Researcher: This site mixes exposed hydrophobic side chains with acidic and basic ones, spread over strands, helices and loops. How does an antibody cover the greasy parts while satisfying the polar groups beside them? The target is a RusA family crossover junction endodeoxyribonuclease from Roseobacteraceae.

Target sequence: MNDDVFHEVTLPLEFMVSGTPVSLQGSPKSKSAWKQEVRKAVHATVPEGAWLFEHKISVTIYDFPADTPAGDVDNIVKVILDAMNGTVYADDNQVARVAVQRFLPEEVANFTDPPNVVAKAMAIGDPPFVFIRVSDDPIGEAQ

Starting Fv: VH: QVQLVQSGAELKKPGSSVKVSCKASGYTFTSSATNWVKQAPGQGLEWIGRIGFNTGATHYNQDFKDKATLTVDKSTNTAYMELSSLRSEDTAVYYCARFENVYFLDWGQGTLVTVSS VL: DIQMTQSPSTLSASVGDRVTITCKASENIDNDLSWYQQKPGKAPKLLIYGASRLQTGVPSRFSGSGSGTDFTLTISSLQPDDFATYYCGQDSYSPWTFGQGTKVEVK

Modelled complex:
């Protein structure tokens, strides 16, 4: 008997997306491919048919490039959020906070005593990748 | 079936070395480190170290820094662990493991290394 | 290093029993705790991740709870396939560390 029952997904939701994030200024094809990678990572972490979050959420994005990228760090945000719309949350207005930070390889090598979330990403990831955390505690994360 | 395929069992004499391979089969995989874990007979799990597949960056458990050397070959999607100066206490099953995502940890089938006295 | 302490080390149980295994981390690890099942001659198999999230294909009789430093794996009604050794582990801080294991054996 298959007794895998749908279970509630709790926050924080954390996942990794392999590769270099595509900027808002990327081609439609490259943006679509990157959105598919984001959605694939979500589905690998969250069971199919899991509930969409319906309350306010905070999204933290940590970018770990393999080398120094040319573009501004904020240009990667919109494509990632668009990919999560309909898979993590139903409406962009639920996103009350976005934090994005890029960690260059040399910065990672010199980073002592990183915050717990960054330490986790550094311990398991191999650049290039993006680490994404969705939480419902925007005030607490600011600390 | 196992998604990470390790090389076969090895029987070695004390003082020699052994190189264990771990190849990802059927997966495109670039964003997560390859970890190596030792399990001596009847014992628990002991982390040896990890290597970044794209960067080649290594981090070792202090207890293994003079015993194990980790390398990767990106062209064959294969990670390697070499154990040097083998002794009887190195007899164990050695696993490779990789994260598909933050939580999804895939394990190889294990490689038995026996160091005969 | 983060020490992971499991209790009990060995547990004798019968089919149908409710089994509870605990794991304590020496420092706060939020919900970065996984549970593994291992049978003789096989690699560990992920059961629970994120302290409470069931891996795909794992029966719903398995459940996990806890956060911070104290975590619990529960098997609501033990089945013959569940006699195995169980490990907790944290994999977010280097070095990656595991509990010493809990062997669940037939009574």
């Amino acid at each position: 008997m298959n007794d895998d029952v749908f279970h509630e997904v709790t926050l924080p939701l954390e996942f990794m997306v392999s590769g270099t994030p595509v900027s808002l200024q990327g081609s439609p094809k490259s943006k679509s491919a990157w959105k598919q990678e984001v959605r694939k990572a979500v589905h690998a972490t969250v069971p199919e048919g899991a509930w969409l979050f319906e309350h306010k959420i905070s999204v933290t994005i940590y970018d770990f490039p393999a080398d120094t990228p040319a573009g501004d760090v904020d240009n990667i945000v919109k494509v990632i959020l668009d990919a999560m719309n309909g898979t993590v949350y139903a409406d962009d207005n639920q996103v009350a906070r976005v934090a994005v930070q890029r960690f260059l390889p040399e910065e990672v090598a010199n980073f002592t005593d990183p915050p717990n979330v960054v330490a986790k990403a550094m311990a398991i990831g191999d650049p290039p990748f993006v680490f994404i955390r969705v939480s419902d505690d925007p005030i607490g994360e600011a600390q | 079936q196992v998604q990470l395929v390790q090389s076969g069992a090895e029987l070695k004499k004390p003082g020699s070395s052994v190189k264990v391979s771990c190849k990802a089969s059927g997966y495109t995989f670039t964003s997560s480190a390859t970890n190596w874990v030792k399990q001596a007979p009847g014992q628990g799990l002991e982390w040896i170290g990890r290597i970044g597949f794209n960067t080649g960056a290594t981090h070792y458990n202090q207890d293994f820094k003079d015993k194990a050397t980790l390398t990767v070959d990106k062209s064959t999607n294969t990670a390697y662990m070499e154990l040097s100066s083998l002794r009887s206490e190195d007899t164990a099953v050695y696993y490779c493991a990789r994260f598909e995502n933050v939580y999804f940890l895939d394990w190889g089938q294990g490689t038995l290394v026996t160091v005969s006295s | 290093d983060i020490q992971m302490t499991q209790s009990p080390s060995t547990l004798s149980a019968s089919v149908g029993d409710r089994v509870t295994i605990t794991c304590k981390a020496s420092e706060n690890i939020d919900n970065d705790l996984s549970w593994y099942q291992q049978k003789p001659g096989k690699a560990p198999k992920l059961l629970i991740y994120g302290a409470s999230r069931l891996q795909t294909g794992v029966p719903s009789r398995f459940s996990g709870s806890g956060s911070g430093t104290d975590f619990t794996l529960t098997i609501s009604s033990l089945q013959p396939d569940d006699f195995a050794t169980y490990y907790c582990g944290q994999d977010s801080y280097s070095p990656w560390t595991f509990g010493q294991g809990t062997k669940v054996e037939v009574k």

Modeller: All structures and binding changes here are computed, not measured. Numbering is sequential along each chain, binder residues carry VH or VL, and the template is the best design so far.

Researcher: Is VH F99N, in CDR-H3, tolerated without loss of affinity?

Modeller: No, predicted affinity falls. The phenylalanine packs against target I124, and a small polar amide plausibly covers that hydrophobic side chain less well. The variant has no reliable pose to confirm this.

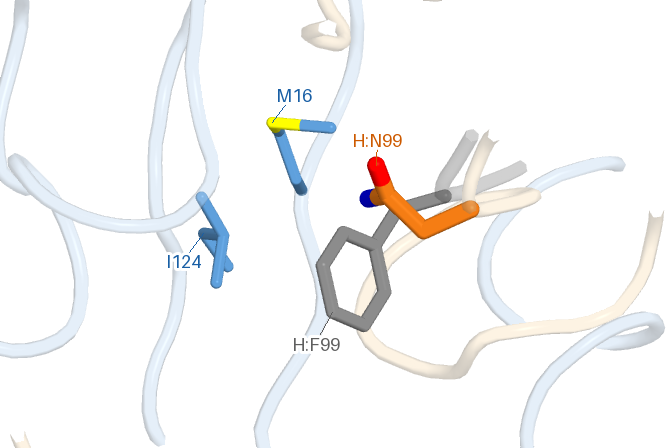
VH F99N near target M16 and I124, with the old side chain gray, the new one orange and target residues blue. The close-ups each come from a single predicted structure, whose polar contacts are dashed; the description keeps to bonds found in a majority of the models.

Researcher: Would VL Y93Q, in CDR-L3, compromise the hold on the target?

Modeller: Yes, the predicted hold weakens. Tyrosine both hydrogen-bonds to and lies against target N116. Glutamine can hydrogen-bond but lacks the ring, which may be the loss, though its placement is uncertain.

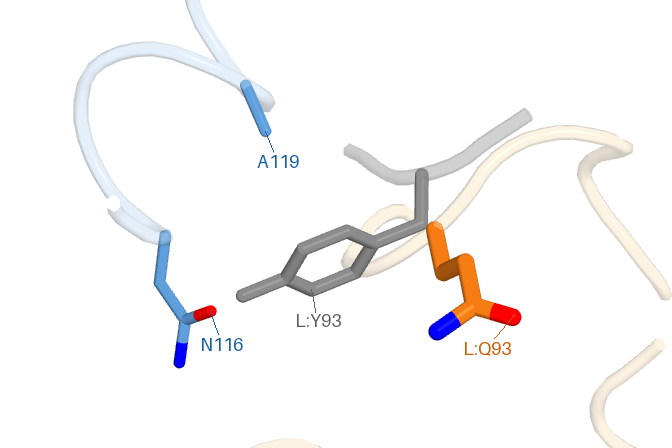
VL Y93Q laid onto the template's pose, with target N116 and A119.

Researcher: What verdict would you give VH S31G/V102T?

Modeller: Unfavourable; computed binding goes down. VH S31, in CDR-H1, hydrogen-bonds to target S18, while VH V102, in CDR-H3, rests on target E14, F15 and F131. One edit removes a hydroxyl and the other adds one to a largely greasy contact. Either could be responsible.

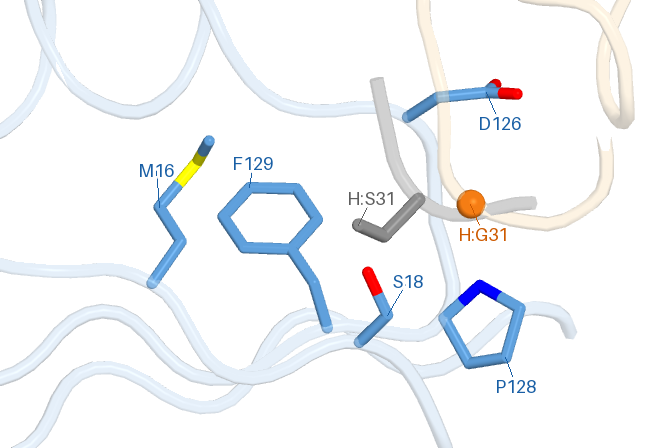
VH S31G with target S18, D126 and F129.

Researcher: In what direction, if any, would VH Y103Q move binding?

Modeller: Downward, in the prediction. This CDR-H3 tyrosine hydrogen-bonds to target E14 and packs against target T45. A flexible glutamine may struggle to do both, and no dependable pose emerges.

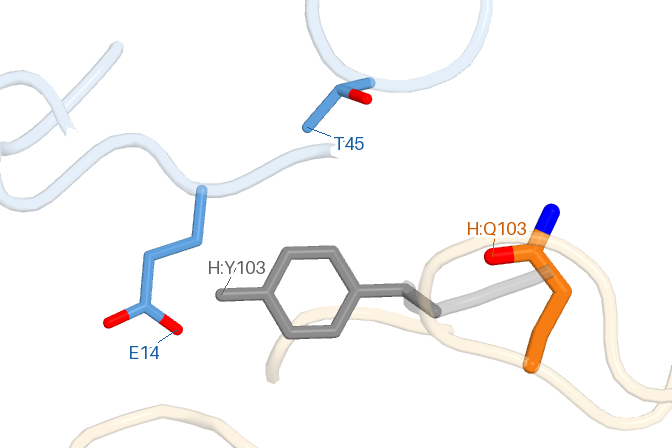
VH Y103Q with target E14 and T45.

Researcher: So if I introduce VH R50M/N101D, does binding go down?

Modeller: Yes, it is predicted to drop. VH R50, in CDR-H2, hydrogen-bonds to the backbone of target A123, and VH N101, in CDR-H3, to the backbones of target M16 and A41. Neither methionine nor aspartate can donate a side-chain hydrogen bond to a carbonyl, but their effects cannot be separated.

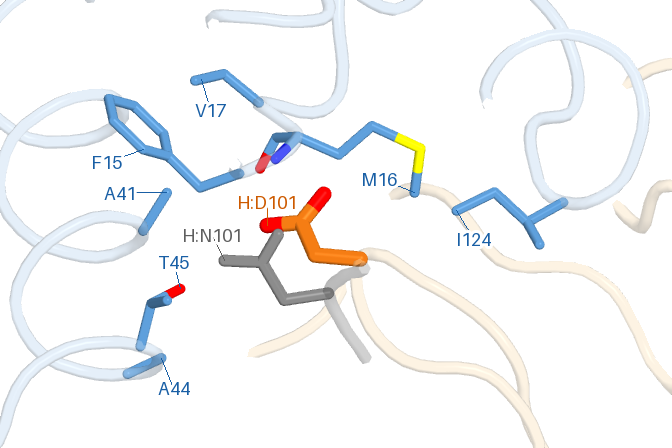
VH N101D laid onto the template's pose, with target M16, A41 and T45.

Researcher: I'm deciding whether to order VH S31K. Does it bind better or worse than the template?

Modeller: Worse, by prediction. Serine sits against target S18 and F129 while its backbone bonds to target D126. Lysine's pose is unresolved, but it is probably too long for that spot.

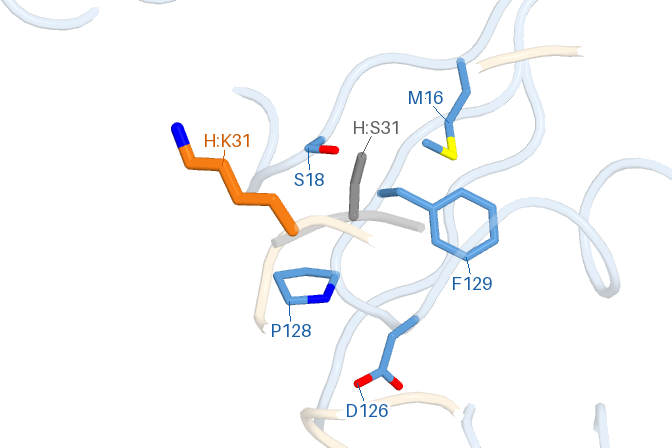
VH S31K with target S18, D126 and F129.

Researcher: Is VH Y103H tolerated?

Modeller: No, modelled affinity is lost. Histidine keeps a ring but has a shorter reach, so it may not span target T45 and E14 as tyrosine does.

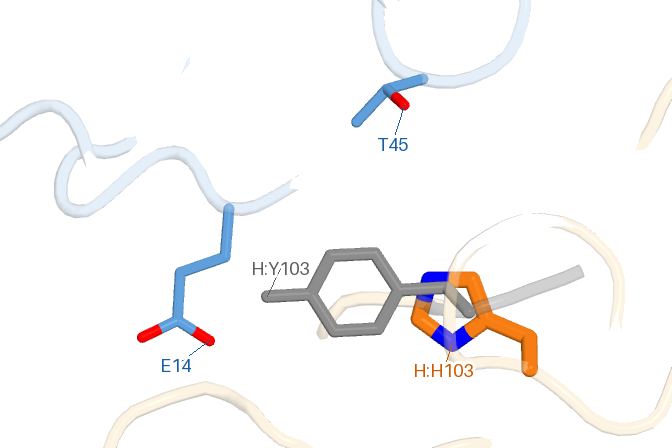
VH Y103H with target E14 and T45.

Researcher: Would VH A57K, in CDR-H2, compromise the hold?

Modeller: Unlikely; the predicted hold tightens greatly, and this becomes the template. Neither alanine nor lysine makes a steady target contact. Elsewhere, VH F29 gains packing on target M16, V17 and S18. The effect looks indirect, and the contacts don't reveal how it arises.

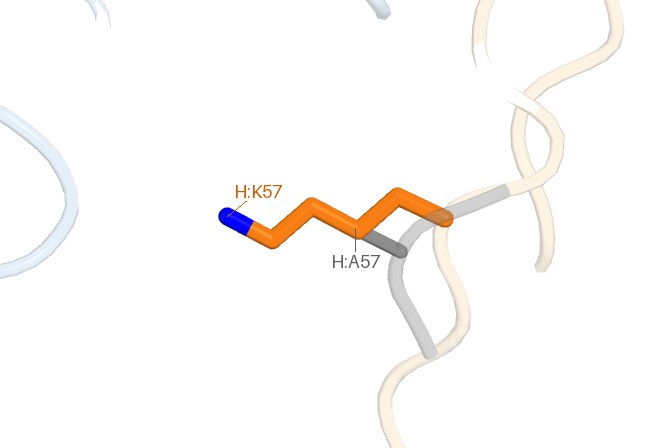
VH A57K, with no target residue close enough to draw.

Researcher: What is your verdict on VH Y103R?

Modeller: Strongly unfavourable; computed binding falls far. In this template, tyrosine hydrogen-bonds to target E14 and to the backbones of target P12 and E14, and packs on E14 and T45. Arginine could pair with the glutamate, yet yields no trustworthy pose. Shape seems to matter more here than complementary charge.

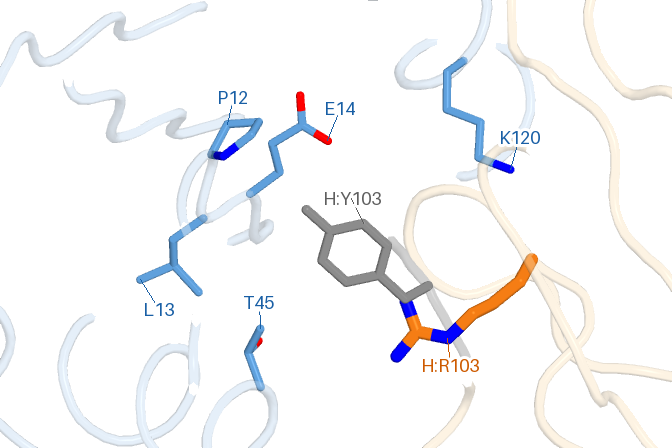
VH Y103R laid onto the template's pose, with target P12, E14 and T45.

Researcher: Which way would VH F99E move binding?

Modeller: Steeply downward, as modelled. Replacing the ring would put a carboxylate by target I124, where shedding its water is presumably costly.

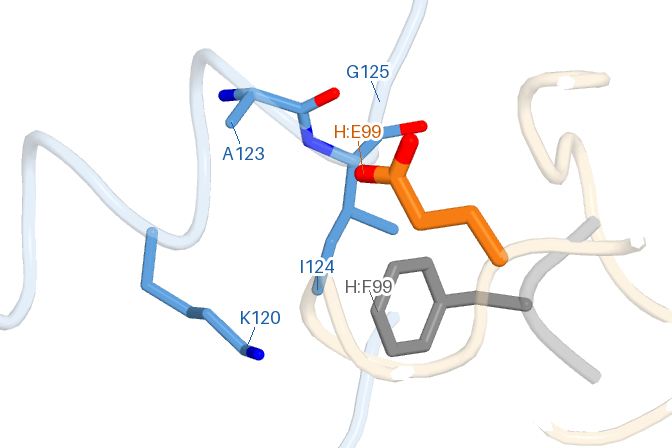
VH F99E laid onto the template's pose, with target K120 and I124.

Researcher: If I introduce VL R53P, in CDR-L2, does binding go down?

Modeller: No, predicted binding holds about steady, and the template stays. Arginine's hydrogen bonds to the backbones of target T10 and P12 disappear, and proline makes no lasting contact. VL D30 also loses its bond to target N116, while VH F29 gains packing on target I124. The arginine's bonds appear dispensable, or are offset.

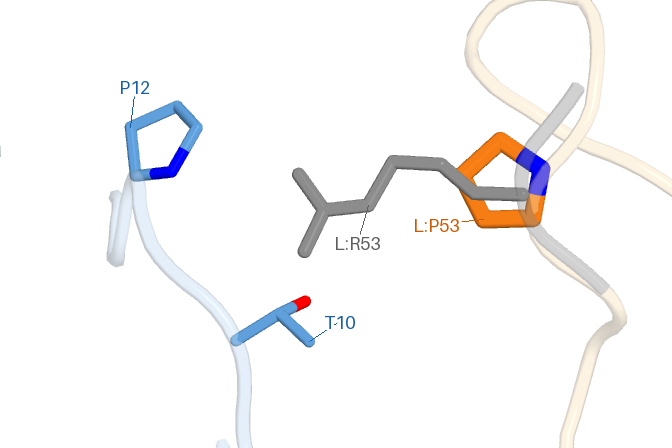
VL R53P with target T10 and P12.

Researcher: Would VH S32A/A33G, in CDR-H1, bind better or worse than the template?

Modeller: Far worse, in the prediction, with no settled pose. VH S32 only grazes target I124, but VH A33 bonds to it backbone to backbone. Glycine could keep that bond yet loosen the loop, although the serine edit may also contribute.

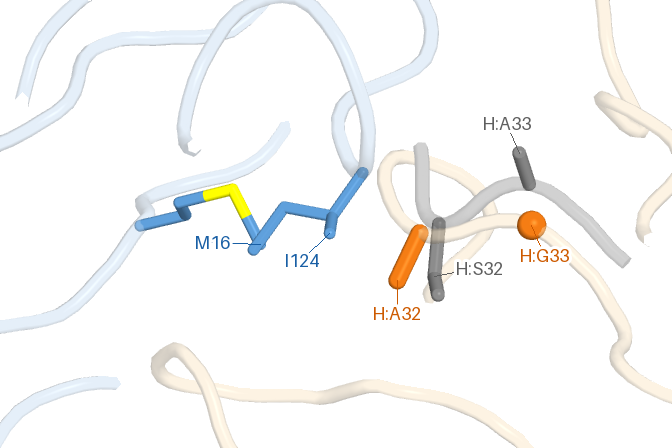
VH S32A/A33G with target M16 and I124.

Researcher: Is VH V102F tolerated?

Modeller: Yes, and predicted affinity even improves, making this the template. Valine packs on target E14, F15, M16, K120 and F131. Phenylalanine gives up F15, keeps the rest and reaches target A121 and I124. Filling this largely hydrophobic patch apparently outweighs a lost hydrogen bond from VH S31 to the backbone of target D126.

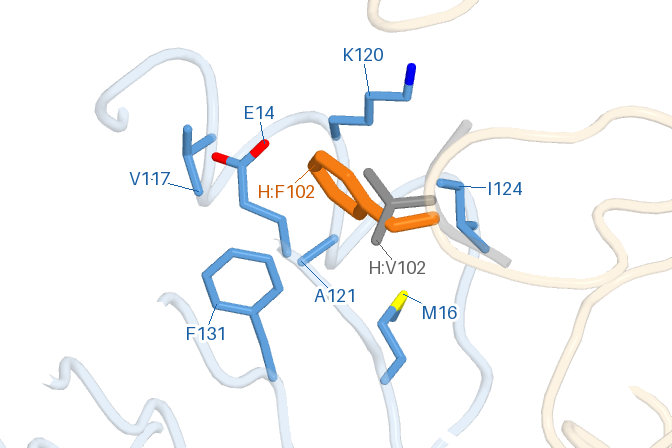
VH V102F with target E14, M16, K120, A121, I124 and F131.

Researcher: Would VL D91L, in CDR-L3, compromise the hold?

Modeller: Yes, the predicted hold weakens severely. Aspartate forms a salt bridge with target K120. Leucine has no convincing pose, and may be too greasy or awkwardly branched for this spot beside a charge.

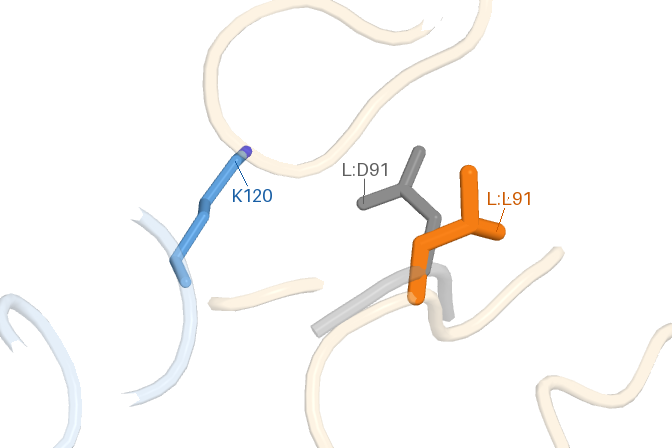
VL D91L laid onto the template's pose, with target K120.

Researcher: What verdict does VH F99N get on the present template?

Modeller: Neutral; computed binding is about flat, and the template is unchanged. Phenylalanine packs on target K120 and I124, and asparagine retains the I124 contact. This edit hurt the starting design, so context matters. Perhaps VH F102, which also covers I124, now shares the job.

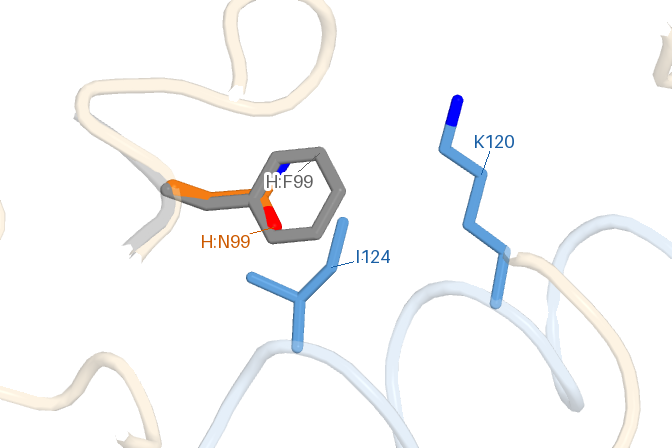
VH F99N with target K120 and I124.

Researcher: In what direction would VL D32G/D91E, in CDR-L1 and CDR-L3, move binding?

Modeller: Upward, by prediction, and both edits are kept. Both aspartates' salt bridges to target K120 vanish, with glycine just brushing target N116 and glutamate just brushing target A123. VL I29 and D30 gain hydrogen bonds to N116, and VH N54 packs on target D126, while VH F29 leaves target G125 and F129. Glycine may let CDR-L1 settle closer, but neither edit can be credited alone. The result also suggests that VL D91L cost more than a salt bridge.

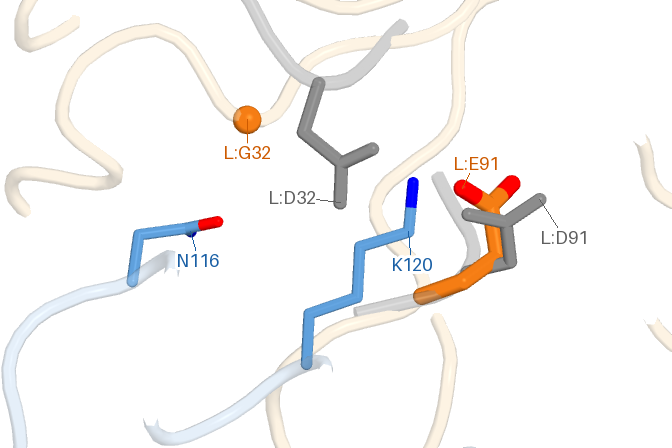
VL D32G/D91E with target N116 and K120.

Researcher: Which design is best overall?

Modeller: The one carrying VH A57K/V102F and VL D32G/D91E. It has a confident modelled interface and is predicted to bind far better than the start.

Final Fv: VH: QVQLVQSGAELKKPGSSVKVSCKASGYTFTSSATNWVKQAPGQGLEWIGRIGFNTGKTHYNQDFKDKATLTVDKSTNTAYMELSSLRSEDTAVYYCARFENFYFLDWGQGTLVTVSS VL: DIQMTQSPSTLSASVGDRVTITCKASENIDNGLSWYQQKPGKAPKLLIYGASRLQTGVPSRFSGSGSGTDFTLTISSLQPDDFATYYCGQESYSPWTFGQGTKVEVK

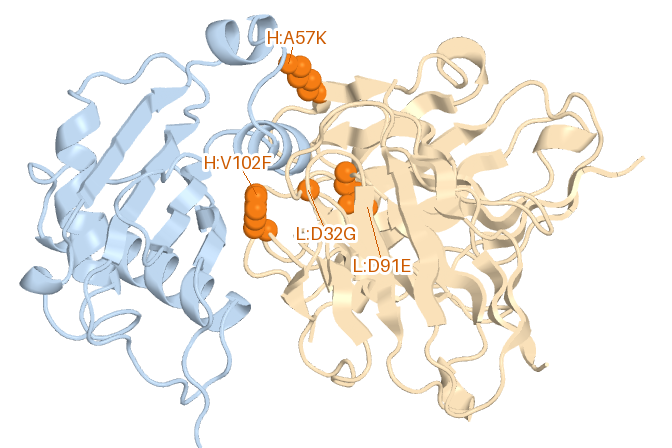
The final complex, with the target pale blue, the binder pale orange and side chains that differ from the start as orange spheres.

Researcher: What does this target want from a binder?

Modeller: The predictions favour hydrophobic cover framed by hydrogen bonds. Phenylalanine at VH 102 fills the patch around target M16, I124 and F131, with VH F29 and F99 also on I124. Tyrosine suits VH 103, against target E14 and T45, and VL 93, against target N116. Serine suits VH 31 beside target S18, while VH A33 and CDR-H2 hold target I124 and D126, largely through backbone bonds.

They also favour lysine at VH 57, despite its lack of contact, and VL G32 paired with E91. Salt bridges to target K120 appear optional, as does VL R53.

They disfavour glutamine, histidine or arginine at VH 103, lysine at VH 31, glutamate at VH 99, leucine at VL 91 and glutamine at VL 93. Asparagine at VH 99 is tolerated only in the later background. VH S31G/V102T, R50M/N101D and S32A/A33G are best avoided as pairs, since their individual effects are unknown.